# Nanobody design against the copper-binding lipoprotein NosL

The target was the copper-binding lipoprotein NosL from Betaproteobacteria.

Target sequence: MRRLRLALALATVLLAAACGSGSGPEAPPPPPQAVTAESVGHYCGMTLNEHNGPKGQLFLTGRAAPVWFSSIKQVFAYTLLPEEPKTISAIYVNDMSTAGPDGAPDPAAWIDARQAVYVIEGRFIGGMGAEDAMPFSQRADAESFAQTHGGRVVSFADVPEAYVFAQ

Starting nanobody, numbered sequentially along the chain: QVQLQESGGGLVQAGGSLRLSCAASGTTFIILYMGWYRQAPGKEREFVATILGNGRTNYADSVKGRFTISRDNAKNTVYLQMNSLKPEDTAVYYCAVLVDSPSLSLYWGQGTQVTVSS

A model of the two together, with the target as the first chain:
Amino acid sequence: MRRLRLALALATVLLAAACGSGSGPEAPPPPPQAVTAESVGHYCGMTLNEHNGPKGQLFLTGRAAPVWFSSIKQVFAYTLLPEEPKTISAIYVNDMSTAGPDGAPDPAAWIDARQAVYVIEGRFIGGMGAEDAMPFSQRADAESFAQTHGGRVVSFADVPEAYVFAQ
Amino acid sequence: QVQLQESGGGLVQAGGSLRLSCAASGTTFIILYMGWYRQAPGKEREFVATILGNGRTNYADSVKGRFTISRDNAKNTVYLQMNSLKPEDTAVYYCAVLVDSPSLSLYWGQGTQVTVSS
Repeated sequence: MRRLRLALALATVLLAAACGSGSGPEAPPPPPQAVTAESVGHYCGMTLNEHNGPKGQLFLTGRAAPVWFSSIKQVFAYTLLPEEPKTISAIYVNDMSTAGPDGAPDPAAWIDARQAVYVIEGRFIGGMGAEDAMPFSQRADAESFAQTHGGRVVSFADVPEAYVFAQ
Repeated sequence: QVQLQESGGGLVQAGGSLRLSCAASGTTFIILYMGWYRQAPGKEREFVATILGNGRTNYADSVKGRFTISRDNAKNTVYLQMNSLKPEDTAVYYCAVLVDSPSLSLYWGQGTQVTVSS
């Protein structure tokens, strides 16, 4: 009774865990990962937990570890700079629709950066202590944010390079 | 707001060495990385090397093992040590500095000519 119950429980759990790894020939993009104490911003070289405001993470094709960003403009800079790899499988940004009164989004709320809308050219200060692009899952939330903080709502594809790199 | 001054270019024979310097000056800013790009006549500007704020370096494949990037944070100065120079390294070399706060900005130096004779 005691030996059979333990063996059955351990075997069942292990087999169920093994069946959960469903990598196929064309595996889906990696899901977003949680920020940890080891999550270091690609450009700033500091831990993401030291910064307020929305964060970014980006996966290169064939890589399991994300590239971390302490601001949303840095995500766009990575995609624009010619020295950075361009084989990108996924880009995620924190959803500012989850932000509380302190302007900090839920750190676990990640959305597809290419599907988000952005408030740009506003007065809101991001994680690097500077104006930043503010990503939203819902256009209505972005429009409401822009009414309060200024700026304009654009898609991912319409974020201008001249906005990303102040000139 | 940020001014970049390159120096150290010149004419050198193949197999020789040069050391480029770029000093960043201006108002207060946070340097995210410093680096070097180059442009040969009739070609697009290409990446050479960068050094990030945490000291991590990255090199173009064509210069790995021959070029070394370093920085002096007290002087806000980046260096490119170029050894075993080849005629194909002939180009105008541009310092590039990515800064943040008060805004994300990419600054370019005026360029310094490097000519490697065979």

All structures and outcomes described here were computed, and none was measured experimentally.

## CDR1 and the target's Tyr43

The first round changed tyrosine 33 to leucine in the binder's CDR1, and the modelled interface improved. Tyr33 had rested against the target's Tyr43 and Leu81 and hydrogen-bonded to its Glu83, whereas leucine only grazed them. Lost contacts do not explain a gain, though the smaller side chain may have let the surrounding surfaces settle together. Leu33 was carried forward.

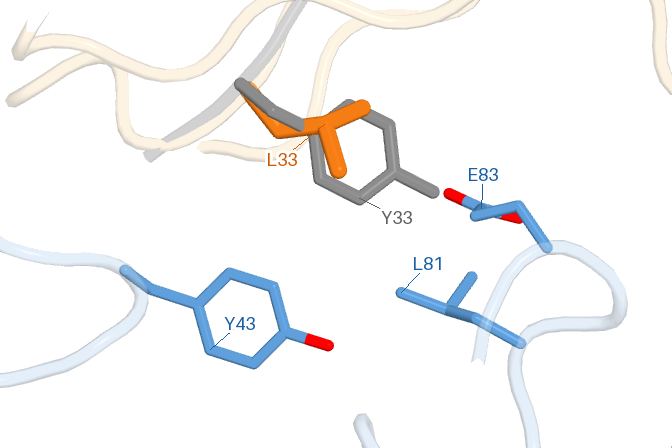
Tyrosine 33 to leucine beside target Tyr43, Leu81 and Glu83, with the old binder laid onto the new pose, the old side chain gray, the new one orange and target residues blue. Dashes in these pictures mark polar contacts in a single prediction; some don't hold up in repeat predictions, and the text doesn't count them.

Next door, changing leucine 32 to glutamate was predicted to impair binding severely. Leu32 had lain against the target's Tyr43, and with glutamate the nanobody could not be placed reliably. A carboxylate is costly to strip of water and probably made a poor partner for the aromatic ring. Leucine stayed.

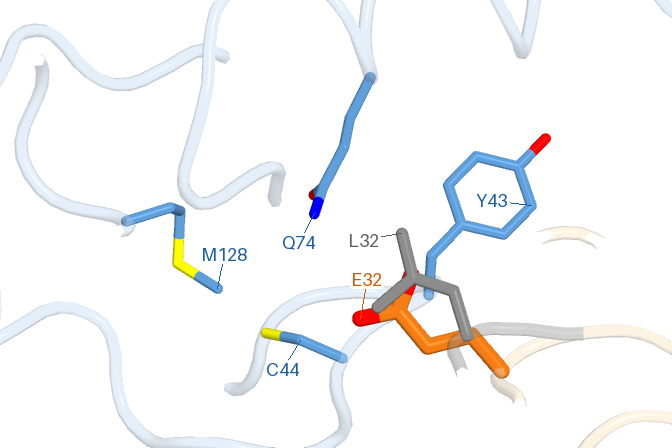
Leucine 32 to glutamate, with target Tyr43, Cys44, Gln74 and Met128.

## The leucines of CDR2 and CDR3

Round three combined leucine 52 to phenylalanine in CDR2 with leucine 98 to methionine and leucine 104 to proline in CDR3. Predicted affinity decreased sharply, and no dependable binding mode emerged. On the target, Leu52 had contacted His42 and Tyr43, Leu98 had met Phe165, and Leu104 had lain against Lys73 and Phe165 while forming a main-chain hydrogen bond with Ala166. Proline lacks an amide hydrogen and restricts the backbone, so it could have disturbed that pairing, but the edits could not be judged separately here. All were discarded.

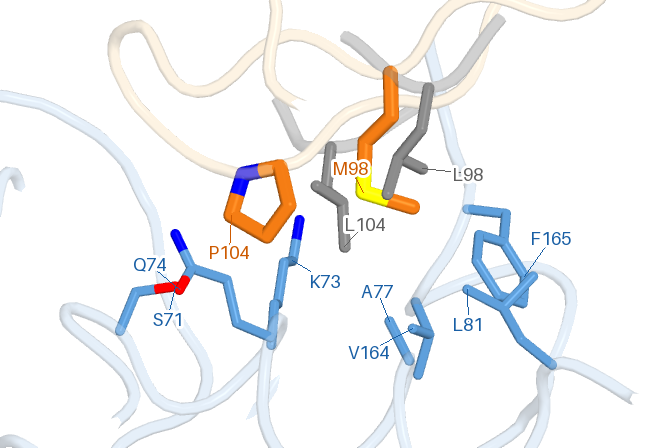
Leucine 104 to proline and leucine 98 to methionine, with target residues including Lys73, Gln74, Leu81 and Phe165.

Leucine 32 to methionine, arginine 56 to serine in CDR2 and leucine 98 to aspartate came next, a set expected to hurt badly. The binder's Arg56 had only skimmed the target's His42, but the leucines had covered its Tyr43 and Phe165. The variant's position was too uncertain to read new contacts from. A charge beside Phe165 was a plausible culprit, though an unproven one, and the set was dropped.

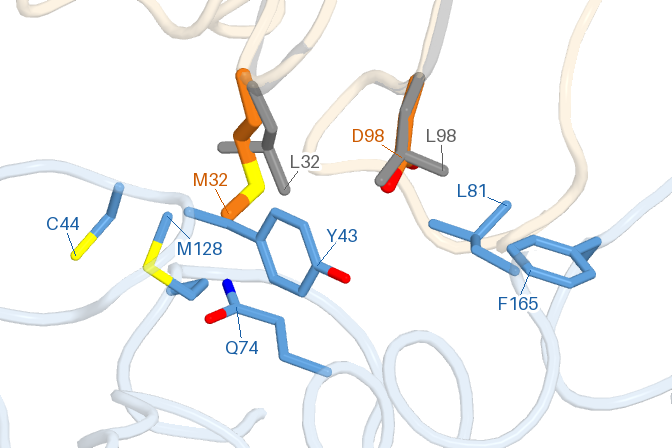
Leucine 32 to methionine and leucine 98 to aspartate, with the variant laid onto the earlier design's pose near target Tyr43, Met128 and Phe165.

The fifth round made leucine 52 to phenylalanine on its own, and the modelled interface deteriorated greatly. Leucine's fit against the target's His42 and Tyr43 gave way to no reliable arrangement at all. Both side chains are hydrophobic, so the larger, rigid ring probably had the wrong shape for the site. This edit, again rejected, could by itself have accounted for round three.

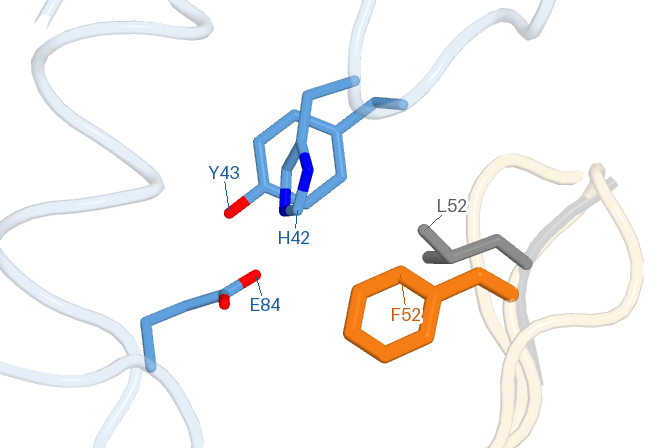
Leucine 52 to phenylalanine, with target His42, Tyr43 and Glu84.

Leucine 52 to phenylalanine then appeared with glycine 53 to leucine and leucine 98 to valine. Together they were predicted to impair binding heavily, again leaving the complex ill defined. The binder's Gly53 had made no consistent contact with the target, and valine shortened the side chain that had reached the target's Phe165. With Phe52 present, the result showed only that these companions did not rescue it. None was kept.

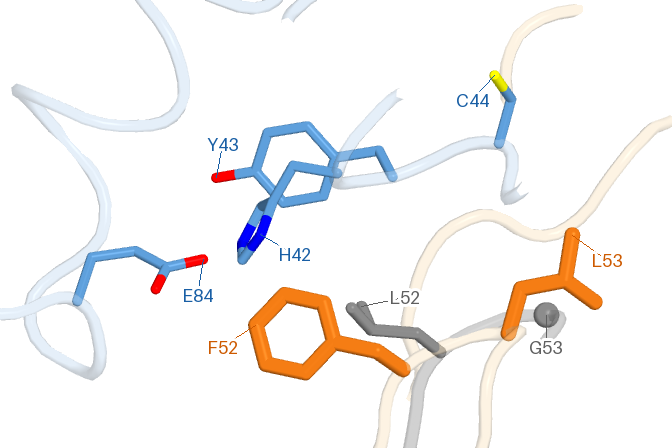
Leucine 52 to phenylalanine and glycine 53 to leucine, with target His42, Tyr43, Cys44 and Glu84.

## CDR3 and the flank of CDR2

With serine 101 changed to tyrosine in CDR3, predicted affinity increased. Both side chains made only glancing contact with the target's loop at Gly129 and Ala130, so the contacts offered little explanation. A flat ring can lie over the exposed backbone at a glycine, and later models did show Tyr101 against Gly129. The edit joined Leu33 in the best design so far.

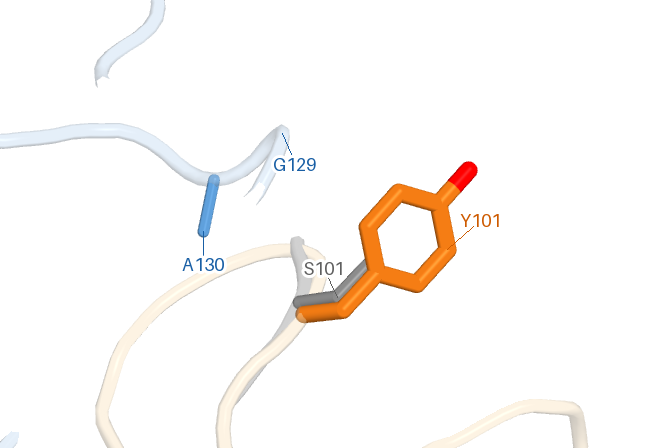
Serine 101 to tyrosine, with target Gly129 and Ala130.

In round eight, leucine 104 to isoleucine made the modelled interface deteriorate drastically. Leu104 had been nestled against the target's helical Lys73 and Gln74, with its backbone bonded to that of Ala166, while the isoleucine variant found no convincing placement. Isoleucine is the same size but branches closer to the backbone, which suggested that this site was sensitive to shape. Leucine was retained.

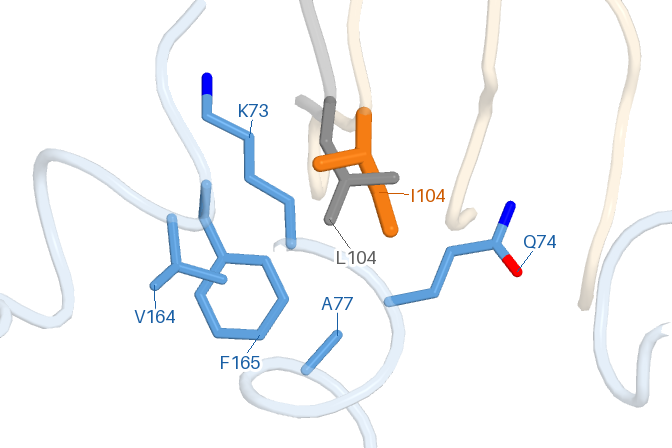
Leucine 104 to isoleucine, with target Lys73, Gln74, Ala77, Val164 and Phe165.

Round nine brought threonine 50 to serine and arginine 56 to serine in CDR2, along with serine 103 to valine in CDR3. The combination was predicted to improve binding. Ser50 sat more loosely against the target's Glu83 than threonine had, and Ser56 gave up arginine's marginal contact with His42. Val103 settled onto the target's Ala166, where serine had only brushed that residue and Lys73, Ala130 and Glu131. The binder's Leu32 also lost a contact with the target's Cys44. No single edit could be credited, and all three were carried forward.

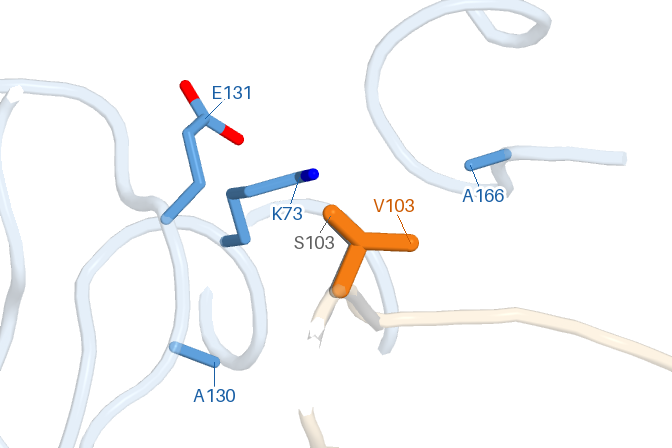
Serine 103 to valine, with target Lys73, Ala130, Glu131 and Ala166.

Changing asparagine 58 to histidine in CDR2 decreased predicted affinity. Asn58 had hydrogen-bonded to the backbone of the target's Glu83, and histidine hardly reached that residue. Its bulkier ring presumably could not put a polar group where the amide had been, so asparagine stayed.

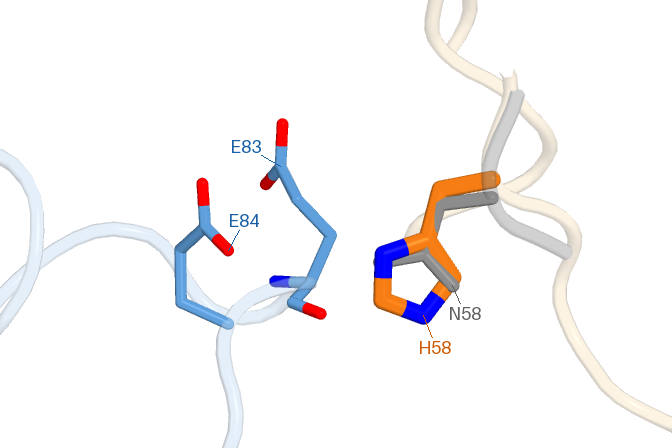
Asparagine 58 to histidine, with target Glu83 and Glu84.

## CDR3 along the target's C-terminal end

Serine 105 to aspartate, in round eleven, was expected to hurt. The serine hydroxyl had bonded to the backbone of the target's Ala166, while aspartate simply leaned on that residue. The binder's Leu104 gained contact with the target's Gln74, but this did not compensate. The missing bond, the added bulk or the charge could each have contributed, and the edit was set aside.

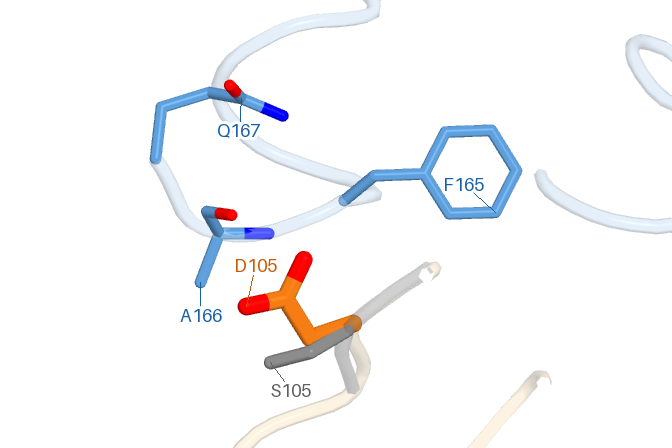
Serine 105 to aspartate, with target Phe165, Ala166 and Gln167.

Reverting valine 103 to serine left the modelled interface essentially unchanged. Close contact with the target's Ala166 gave way to light touches on it and on Lys73, Ala130 and Glu131, while the binder's framework Phe47 picked up the target's Pro82. Valine therefore seemed dispensable, and the gain in round nine more likely involved one or both CDR2 edits. Val103 nevertheless remained in the best design so far.

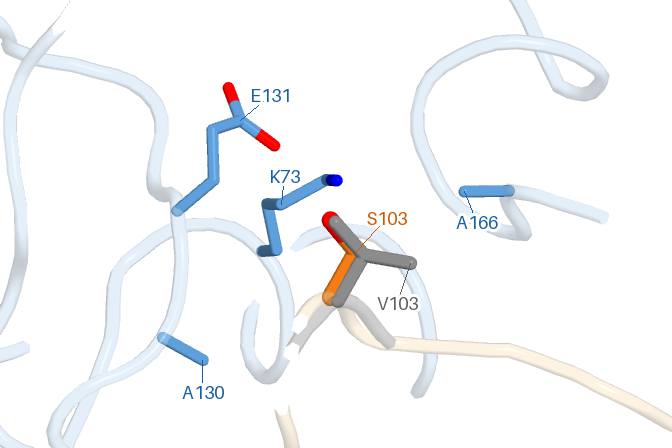
Valine 103 to serine, with target Lys73, Ala130, Glu131 and Ala166.

## The Tyr43 patch and the CDR3 backbone

Round thirteen changed leucine 32 to aspartate, and predicted affinity fell steeply. Aspartate still touched the target's Tyr43, and the binder's Phe47 and Ser50 gained contact with the target's Pro82 and Glu83, respectively. In CDR3, however, Tyr101 came off the target's Gly129, and Pro102 lost its main-chain hydrogen bond with the target's Glu131. The nanobody seemed to have shifted, perhaps to accommodate the charge. As with glutamate, an acid suited this position poorly, and leucine was kept.

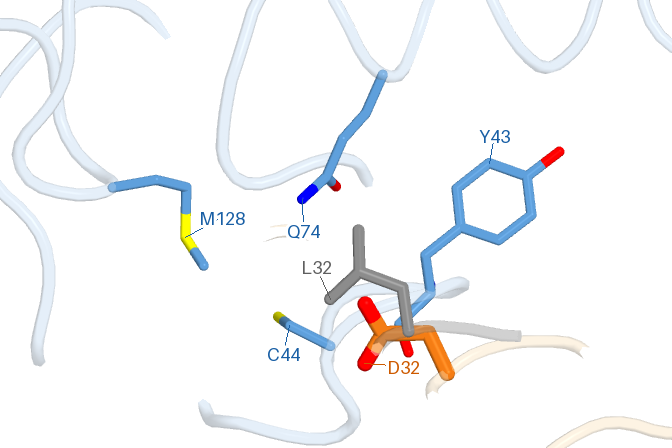
Leucine 32 to aspartate, with target Tyr43, Cys44, Gln74 and Met128.

Leucine 32 to methionine, asparagine 58 to aspartate and leucine 104 to lysine were then made together and predicted to impair binding profoundly. The original residues had engaged the target at Tyr43, the Glu83 backbone, and Lys73 and Ala166, respectively, and the variant had no trustworthy placement. Asp58 could not donate a side-chain hydrogen bond and put an acid near Glu83, while Lys104 brought a positive charge near Lys73. Either might have mattered, and methionine was again not tested alone. The set was rejected.

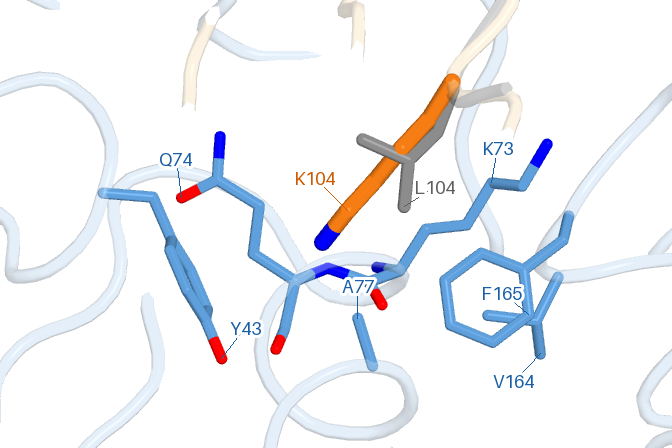
Leucine 104 to lysine, with the variant laid onto the earlier design's pose near target residues including Lys73, Gln74 and Phe165.

Serine 105 to alanine made no appreciable difference to predicted affinity. The hydrogen bond to the backbone of the target's Ala166 disappeared, and the methyl group rested on that residue instead. The bond was apparently not essential, which made size or charge the likelier problem with aspartate. Serine stayed.

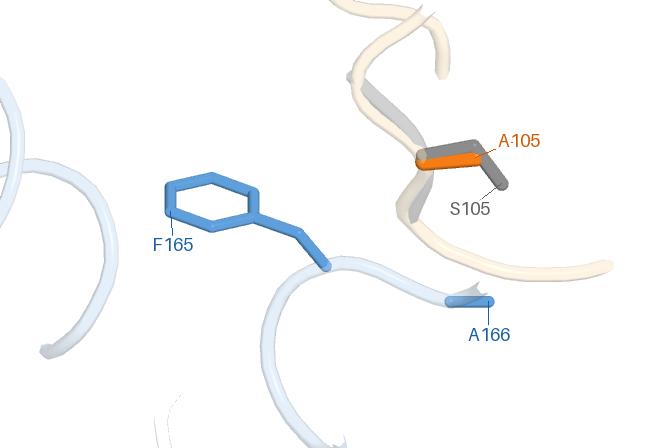
Serine 105 to alanine, with target Phe165 and Ala166.

In round sixteen, leucine 104 to tyrosine was expected to hurt severely. Leucine had sat against the target's Lys73 and paired its backbone with Ala166, but tyrosine left the binding mode unresolved. The ring may have been too large for the space beside the helix. Taken with isoleucine, this pointed to a close fit for leucine, which remained.

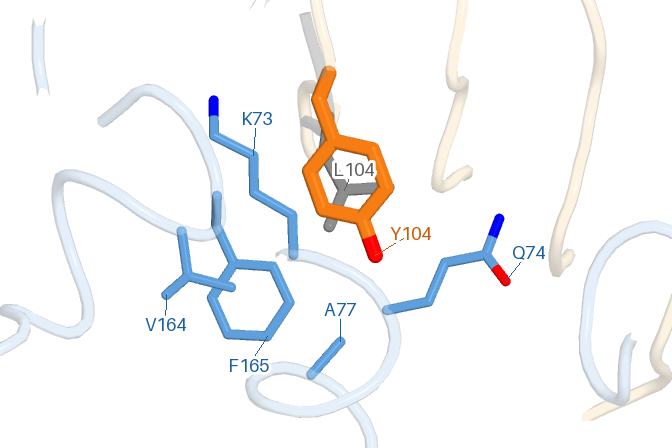
Leucine 104 to tyrosine, with target Lys73, Gln74, Ala77, Val164 and Phe165.

The next round joined leucine 52 to isoleucine, tyrosine 101 to asparagine and proline 102 to threonine, and the modelled interface deteriorated markedly. Ile52 kept contact with the target's Tyr43 and added His42. Asn101, though, lost the hold on the target's Gly129, and Thr102 only skirted Ala130, without proline's main-chain bond to Glu131. The binder's Leu98 also left the target's Tyr43, and its Asp100 lost a hydrogen bond to the target's Gln74. Losses concentrated in CDR3 suggested a loosened loop, perhaps for want of proline's rigidity, but no edit was isolated and none was kept.

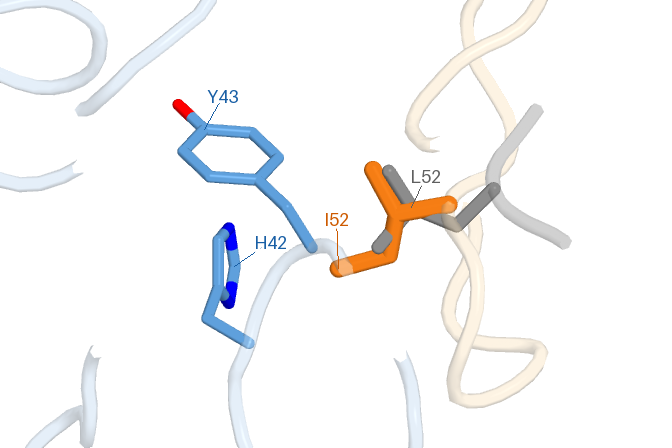
Leucine 52 to isoleucine, with target His42 and Tyr43.

Serine 105 to valine produced a large decrease in predicted affinity. Like alanine, valine traded the hydrogen bond for nonpolar contact with the target's Ala166, and the binder's Phe47 gained the target's Pro82. The contacts alone did not explain why valine and alanine fared so differently. With aspartate also unfavorable, the simplest inference was that only a small side chain fitted, and that branching near the backbone was especially costly. Serine was retained.

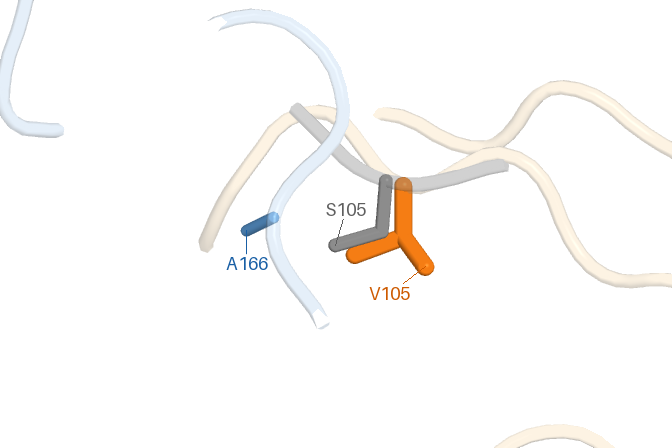
Serine 105 to valine, with target Ala166.

## The assembled interface

The best design overall emerged from round nine and carried tyrosine 33 to leucine, threonine 50 to serine, arginine 56 to serine, serine 101 to tyrosine and serine 103 to valine. Its interface was modelled with confidence, and its predicted binding was much better than that of the starting nanobody.

Final sequence: QVQLQESGGGLVQAGGSLRLSCAASGTTFIILLMGWYRQAPGKEREFVASILGNGSTNYADSVKGRFTISRDNAKNTVYLQMNSLKPEDTAVYYCAVLVDYPVLSLYWGQGTQVTVSS

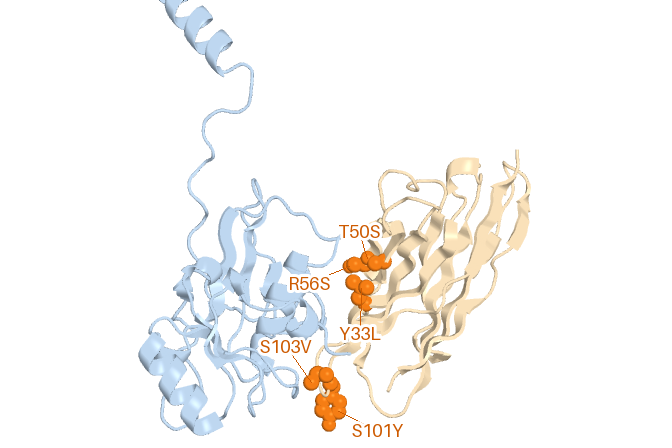
The whole final complex, with the target pale blue, the binder pale orange and side chains that differ from the start shown as orange spheres.

The predictions favor aliphatic side chains over the target's aromatic residues, with the binder's Leu32, Leu52 and Leu98 on Tyr43, and its Leu98 and Leu106 on Phe165. They also favor leucine at binder position 104, beside the target's Lys73. Leu98 was never changed alone and Leu106 not at all, so the case for those two rests mainly on their contacts.

Around these, the models place CDR3 along the target's backbone, with Pro102 bonded to Glu131, Leu104 to Ala166 and Leu106 to Gln167, while the binder's Asp100 bonds to the target's Gln74 and lies against its Met128. The target's Glu83 is held by the binder's Tyr37, Phe47 and Asn58. On the binder, the predictions prefer leucine to tyrosine at 33, tyrosine to serine at 101, and a small serine or alanine at 105. Position 103 accepts serine or valine, and the serines at 50 and 56 have support only in combination.

The computed results argue against acids at binder position 32, phenylalanine at 52, histidine at 58, isoleucine or tyrosine at 104, and aspartate or valine at 105. At the closely fitted positions, they favor matching the side chain's shape as well as its hydrophobicity.